# Side-chain swaps in a nanobody against mycobacterial sigma-70

The nanobody covers a patch of helices and loops on RNA polymerase subunit sigma-70 from Mycobacterium. Exposed aromatic rings lie there beside a pair of arginines and several acidic side chains.

Target sequence: MTASRVGAPDPGLVEVLAGARTIALNFWNADEFDIYDCLRRSWYVREMPIALAAVLRATRRAVPGGDLYAVNDAEGCTAQRIAEVFNVAIAKVLQAQRKSGTQVAGAAKSVPFTGGGGR

Starting nanobody: EVQLVESGGGVVQPGGSLRLSCAASGFPLSDYPMYWYRQAAGIERELIAAIPRSGNTNYVDSVKGRFTISRDNSENTMYLQMNSLRAEDTGLYYCARFESREPREPRPEGGLSWGQGTLVTVSS

The predicted pose of the binder on its target:
């Protein structure tokens, strides 16, 4: 599993984030069940090789400055707002997975011949 | 030593009822947020019900109005009353304890404890 990083699919990461989103929609509470609770309740049950630090990093990239406290503690925050953080995180992870495949394919292309210009 | 023992599972017909129990030892149940998870064949465990220390309960949408989580602090036991059971409720049910106050940022060795699970089968 350590071989499945930035340059390869990581279905465990998306699954943890999607689980956290579902938990947020049903259980998030400004006083007693914050965004970190959503993450830990999803991650703890999954005995996955993906590190909790990687999950936290992906989540932080979904908010300005990586500041999960500010988003969660903002006046007027809702379960839907927290779920949207996870939607954005999932989208960015999927985008990065597509780019790694495109990068490998582009590196394998042959260089076009353009030497007809006078020499 | 923290221990959680689930019981009360069994075979019931659709529309039936069961009450699951989670007997806790090694800690006072009232000091901790408590949770029910379930695991159907071929899927991961899912959080279905929570009772925080305040007692303000929450449920996943698929069980709202049918399941009720409660606790009896004098018996140090948590319950899950399950009504209007459906085939999709079939699975292994676990109670879980988390730390009463966790570090804000989660750690891999966090304070989650599980019971052994109790099997619920809803079949016609």
């Amino acid at each position: 599993m350590t071989a499945s990083r930035v340059g390869a699919p990581d279905p465990g990461l998306v699954e943890v984030l999607a689980g956290a989103r579902t938990i947020a929609l049903n259980f998030w509470n400004a006083d007693e069940f914050d965004i970190y609770d959503c993450l830990r309740r999803s991650w703890y049950v999954r005995e996955m090789p993906i590190a909790l630090a990687a999950v936290l990093r992906a989540t932080r990239r979904a908010v300005p400055g990586g500041d999960l406290y500010a988003v969660n503690d903002a006046e007027g925050c809702t379960a839907q707002r927290i779920a949207e953080v996870f939607n954005v995180a999932i989208a960015k992870v999927l985008q990065a997975q597509r780019k790694s495949g495109t990068q490998v394919a582009g590196a394998a292309k042959s260089v076009p011949f353009t030497g007809g210009g006078g020499r | 030593e923290v221990q959680l023992v689930e019981s009360g599972g069994g075979v019931v017909q659709p529309g039936g009822s069961l009450r699951l129990s989670c007997a806790a030892s090694g800690f006072p149940l009232s000091d901790y947020p408590m949770y029910w998870y379930r695991q159907a064949a071929g899927i991961e465990r899912e959080l279905i019900a929570a009772i925080p220390r305040s007692g303000n309960t929450n449920y996943v949408d698929s069980v709202k109005g049918r399941f009720t989580i409660s606790r009896d602090n004098s018996e140090n036991t948590m319950y899950l009353q399950m009504n209007s059971l459906r085939a999709e409720d079939t699975g292994l049910y676990y109670c879980a304890r988390f730390e009463s106050r966790e570090p804000r940022e989660p750690r891999p060795e966090g304070g989650l404890s599980w019971g052994q699970g109790t099997l619920v089968t809803v079949s016609s």

Every structure and binding outcome here is computed rather than measured. Numbering runs sequentially along each chain, not by an antibody scheme. Each variant is compared with the parent sequence, the best design so far.

## Glutamate 102 to aspartate

Judged against the parent sequence, this variant's predicted hold on the target is looser. In the binder's third binding loop, CDR3, Glu102 forms salt bridges with target Arg40 and Arg41, despite the like charge of target Asp37 nearby. The shorter aspartate may reach the arginines less well, but its modelled pose is too uncertain to tell. Glutamate stays.

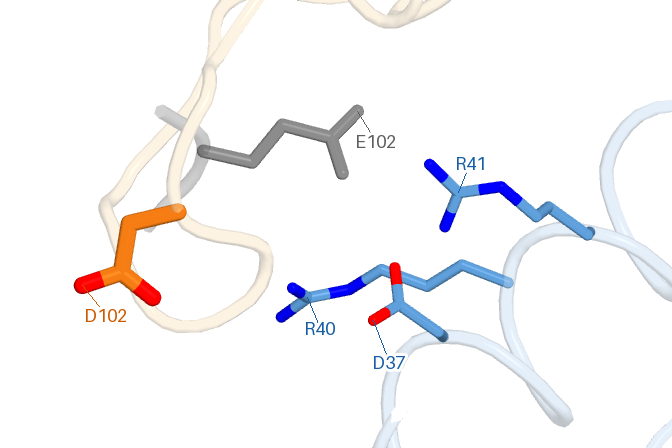
Glutamate 102 to aspartate, with the old side chain gray, the new one orange, and target Asp37, Arg40 and Arg41 blue. In every panel, a dashed line is a polar contact in that particular model; the text counts only contacts that most of the models share.

## Glycine 111 to aspartate

Prediction places this swap level with the parent sequence. Either residue at this CDR3 position only grazes target Tyr44. Elsewhere the loop loses backbone hydrogen bonds to target Arg40 and Tyr44, apparently at little cost. The swap is not kept.

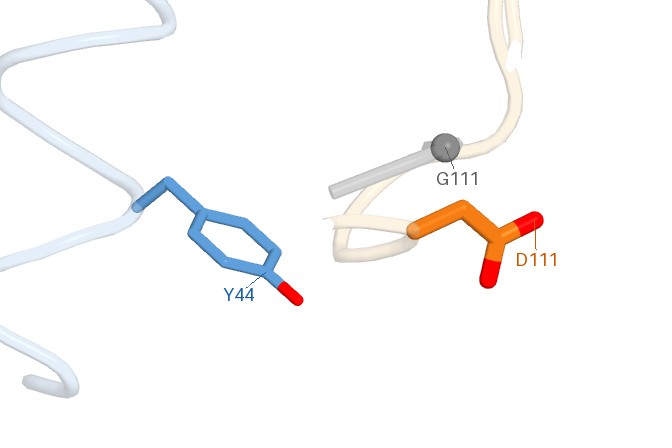
Glycine 111 to aspartate, beside target Tyr44.

## Proline 52 to histidine and proline 106 to lysine

Together, these swaps strengthen predicted binding. In CDR2, Pro52 rests against target Glu32, while the larger histidine also reaches target Phe33. In CDR3, Pro106 lies against target Tyr36, Arg40, Leu52 and Leu56, whereas lysine finds no lasting partner.

The binder shifts, and its Arg104 and Glu105 also give up contacts. The added packing against the phenylalanine may outweigh these losses, but neither swap is tested alone. Both are carried forward.

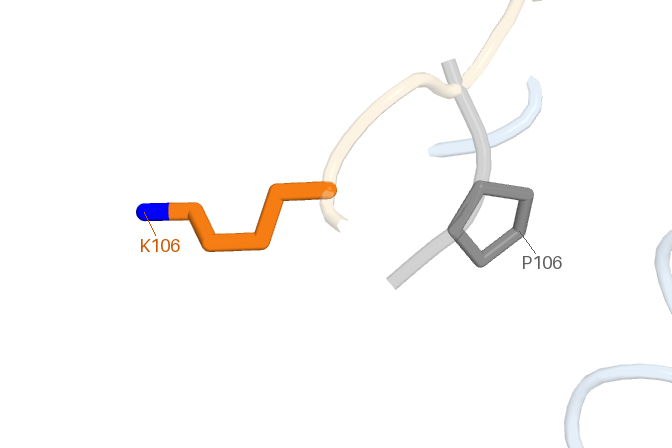
Proline 106 to lysine, with the old binder laid onto the new pose.

## Phenylalanine 98 to glutamine

Compared with the parent sequence, this variant has a firmer predicted hold. Phe98 in CDR3 presses against target Arg41 and Tyr44, while glutamine only brushes the arginine. Binder Tyr35 lets go of that arginine, but binder Gly110 gains a backbone hydrogen bond to it and Leu112 settles against it. Binder Lys64 also bonds to target Asn26. Removing the ring may give CDR3 room to fit more closely. Gln98 is kept.

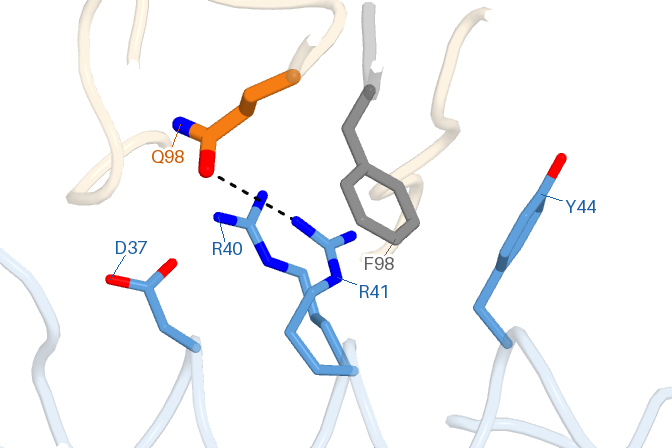
Phenylalanine 98 to glutamine, with target Asp37, Arg40, Arg41 and Tyr44.

## Serine 54 to tyrosine and proline 103 to leucine

The computed ranking puts this pair far below the parent sequence. Ser54 in CDR2 hydrogen-bonds to target Glu32, which the bulky tyrosine hardly reaches. In CDR3, leucine loses proline's faint contact with target Glu32 and Asp37.

The pose moves: binder Arg53 gains a salt bridge to target Glu32, but binder Asn56 loses its bond there, and Arg104 parts from target Tyr69 and Asp73. Either swap could cause the disruption, and both are dropped.

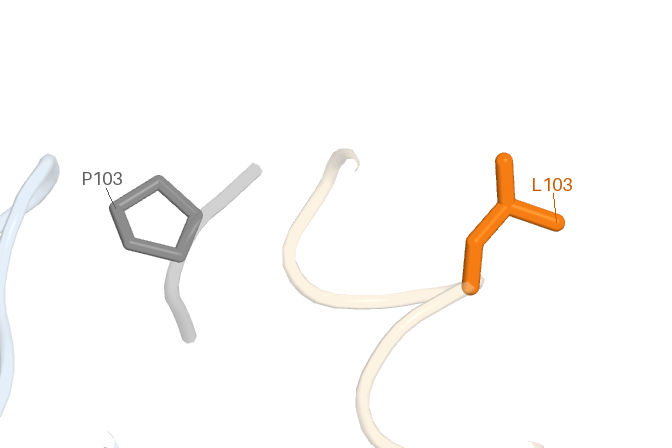
Proline 103 to leucine, with the old binder superimposed on the new pose.

## Histidine 52 to tyrosine and proline 108 to valine

These swaps leave predicted binding about as it is. Tyrosine covers target Glu32 and Phe33 as histidine does. In CDR3, Pro108 skims target Arg40 and Leu52, while valine nestles against target Leu52 and Leu56. That hydrophobic gain may be offset as binder Asn58 and Lys64 lose their hydrogen bonds to target Asn26. The parent sequence stands.

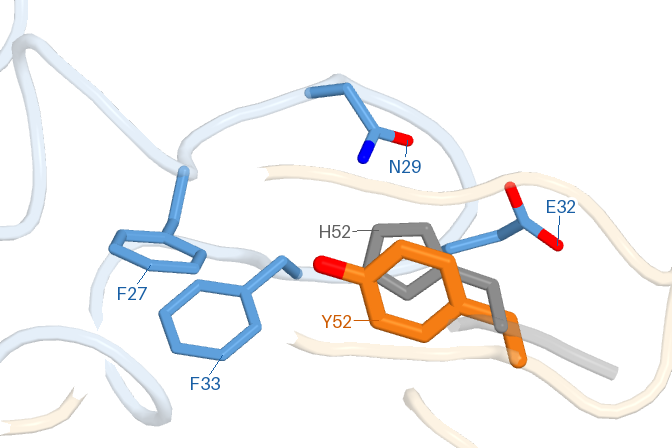
Histidine 52 to tyrosine, with target Phe27, Asn29, Glu32 and Phe33.

## Asparagine 56 to phenylalanine and arginine 107 to isoleucine

This variant's modelled grip is looser than that of the parent sequence. Asn56 in CDR2 donates a hydrogen bond to target Glu32. The phenylalanine ring cannot, and merely grazes target Asn29. In CDR3, isoleucine meets target Arg40, where Arg107 has no stable contact. The lost bond plausibly outweighs the new packing, though the effects are not separated. Neither swap is kept.

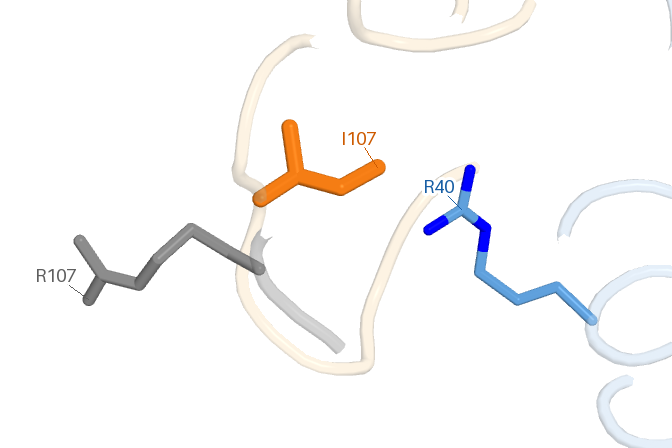
Arginine 107 to isoleucine near target Arg40, with the old binder laid onto the new pose.

## Glutamine 98 to tryptophan and glycine 111 to glutamine

Prediction ranks this pair below the parent sequence. Where Gln98 makes only slight contact, tryptophan lies against target Arg40, Arg41 and Tyr44. Binder position 111 remains peripheral. Binder Tyr35 regains its hydrogen bond to target Arg41, but the bonds from binder Gly110 and Lys64 disappear. This echoes the arrangement with Phe98 and suggests that a ring here hinders better contacts, although Gln111 may contribute. Both swaps are dropped.

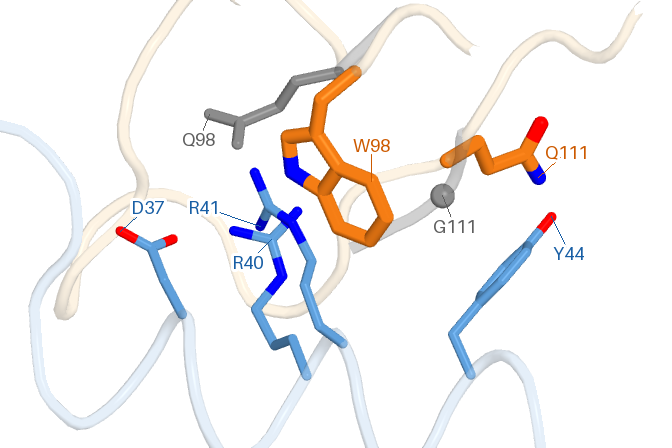
Glutamine 98 to tryptophan and glycine 111 to glutamine, with target Asp37, Arg40, Arg41 and Tyr44.

## Histidine 52 to methionine and proline 103 to serine

With these swaps, expected binding is essentially unchanged. Methionine preserves the packing against target Glu32 and Phe33, and serine sits more closely against that glutamate than proline does. CDR3 gains backbone hydrogen bonds to target Arg40 and Tyr44, while binder Asn58 and Lys64 lose their bonds to target Asn26. The changes may cancel, and the parent sequence stays.

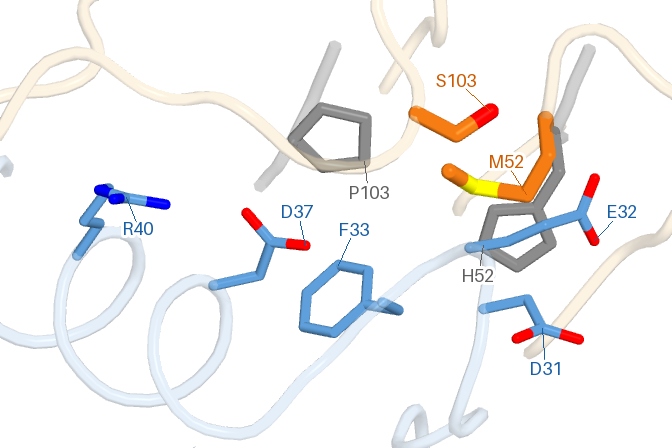
Histidine 52 to methionine and proline 103 to serine, with target Asp31, Glu32, Phe33, Asp37 and Arg40.

## Lysine 106 to proline and proline 108 to tyrosine

Set against the parent sequence, this variant's predicted hold is firmer. Neither residue at binder position 106 engages the target steadily. Tyr108, however, replaces proline's glancing contact with packing and a backbone hydrogen bond at target Arg40, plus a hydrogen bond to target Arg41. Binder Tyr35 also returns to that second arginine.

Tyrosine suits arginines, offering both a flat ring and a hydroxyl. The restored proline may also help by stiffening the loop, so the credit belongs to the pair. Both are carried forward.

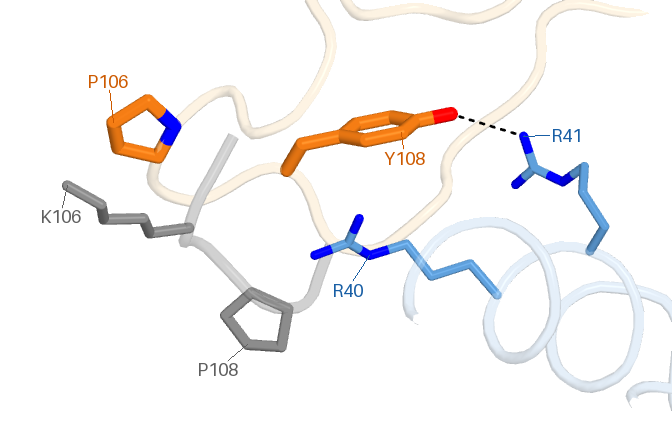
Lysine 106 to proline and proline 108 to tyrosine, with target Arg40 and Arg41 and the old binder laid onto the new pose.

## Histidine 52 to leucine

Computation places this swap about level with the parent sequence. Leucine keeps histidine's contact with target Glu32 but not Phe33. Binder Asn58 loses its bond to target Asn26, while binder Pro103 gains a backbone bond to target Arg40. Reaching the phenylalanine from this position therefore seems dispensable. Histidine stays.

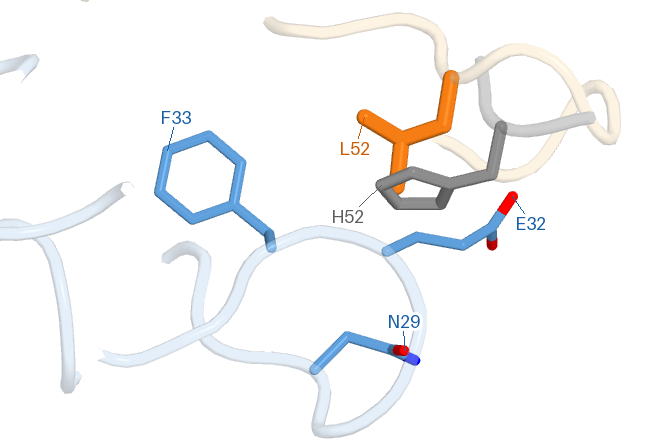
Histidine 52 to leucine, with target Asn29, Glu32 and Phe33.

## Asparagine 56 to aspartate and tyrosine 108 to aspartate

These swaps greatly weaken predicted binding. Asp56 puts a negative charge beside target Glu32, where asparagine supplies a hydrogen bond. Asp108 abandons tyrosine's contacts with target Arg40 and Arg41 and only skims target Leu52, forming no salt bridge despite its charge. Repulsion and lost contacts probably both contribute. Neither swap is kept.

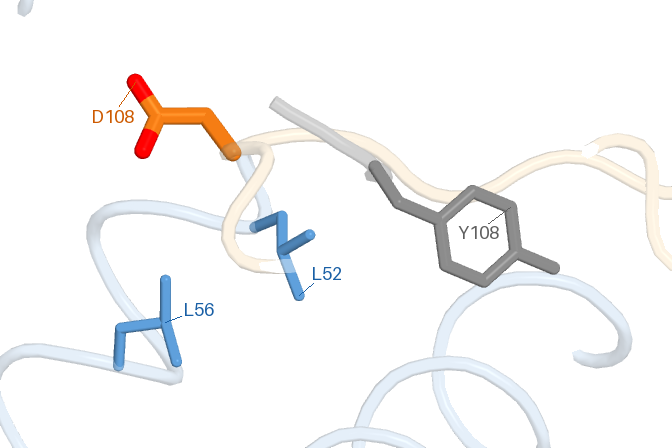
Tyrosine 108 to aspartate, with target Leu52 and Leu56 and the old binder overlaid on the new pose.

## Arginine 107 to aspartate and glycine 110 to alanine

Relative to the parent sequence, this variant's computed hold is looser. Binder position 107 lacks a lasting partner either way. Alanine loses Gly110's backbone bond to target Arg41 and only brushes the arginine pair, while binder Tyr108 loses its packing and side-chain bond there. The loop may need glycine's flexibility, though the charge reversal could also reshape it. Both swaps are dropped.

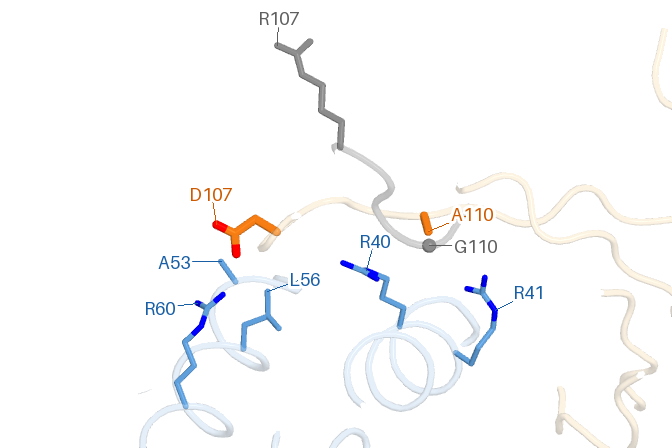
Arginine 107 to aspartate and glycine 110 to alanine, with target Arg40, Arg41, Ala53, Leu56 and Arg60.

## Arginine 104 to isoleucine and glycine 110 to glutamate

The prediction for this pair falls far below the parent sequence. Arg104 in CDR3 forms salt bridges with target Asp34 and Asp73 and leans on target Tyr69. Isoleucine retains none of this. Glu110 keeps the backbone bond to target Arg41 but brings its charge near target Asp37, and binder Tyr108 loses the arginine pair. Poorer charge matching is a likely cause, although neither swap is isolated. The parent sequence stands.

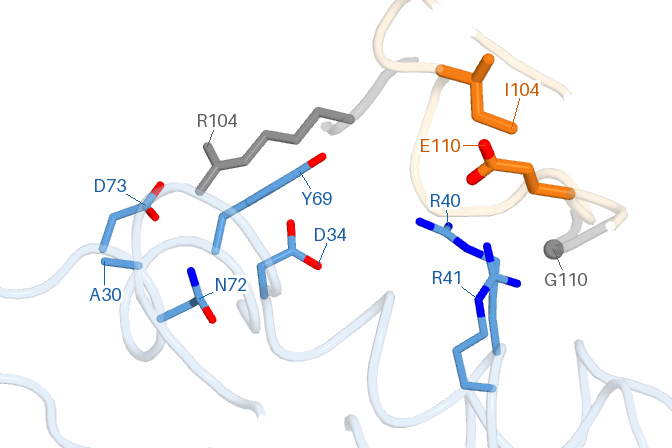
Arginine 104 to isoleucine and glycine 110 to glutamate, with target residues including Asp34, Arg40, Arg41, Tyr69 and Asp73.

## Asparagine 58 to isoleucine

This single swap sharply weakens predicted binding. Both side chains at this CDR2 position rest against target Phe27, but only asparagine hydrogen-bonds to the backbone of target Asn26. New packing there by binder Val60 does not compensate. Other variants lose the same bond with little net effect, so the contacts do not fully explain the size of the drop. Asparagine stays.

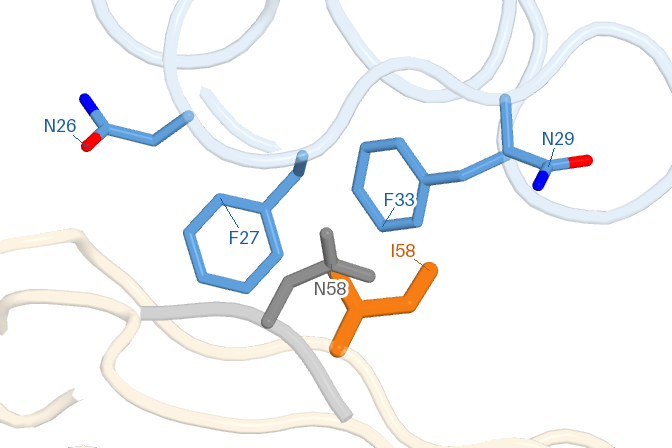
Asparagine 58 to isoleucine, with target Asn26, Phe27, Asn29 and Phe33.

## Proline 52 to histidine, phenylalanine 98 to glutamine and proline 108 to tyrosine

The best design of the series carries these three swaps, with position 106 back at proline. Its predicted binding is far better than that of the starting nanobody, and its interface is modelled with confidence.

Final nanobody: EVQLVESGGGVVQPGGSLRLSCAASGFPLSDYPMYWYRQAAGIERELIAAIHRSGNTNYVDSVKGRFTISRDNSENTMYLQMNSLRAEDTGLYYCARQESREPREPRYEGGLSWGQGTLVTVSS

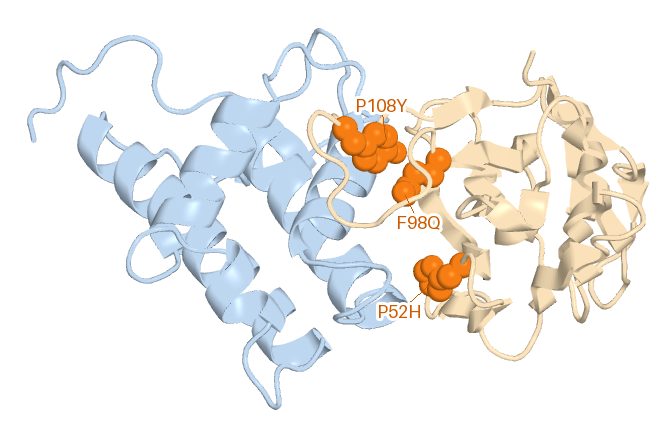
The final complex, with the target pale blue, the binder pale orange and the side chains that differ from the start as orange spheres.

## What the target wants from a binder

In CDR2, the predictions favor small, neutral hydrogen-bonding side chains: Ser54 and Asn56 facing target Glu32, and Asn58 at target Asn26 and Phe27. Binder position 52 is more tolerant, with histidine, tyrosine, methionine and leucine all appearing in comparable designs.

In CDR3, they favor Arg104 at target Asp34 and Asp73, Tyr108 and flexible Gly110 at target Arg40 and Arg41, and glutamine over an aromatic ring at position 98. Hydrophobic contacts, untested by swaps, extend the modelled interface: binder Leu47, Ala50 and Val60 cover target Phe27, and binder Leu112 and Trp114 cover target Tyr44.

The predictions disfavor shortening binder Glu102 and putting isoleucine at 58. On the evidence of paired swaps, they also disfavor bulky rings at binder positions 54 and 56, acids near target Glu32 or Asp37, and changes that pull binder Tyr108 away from the target's arginines.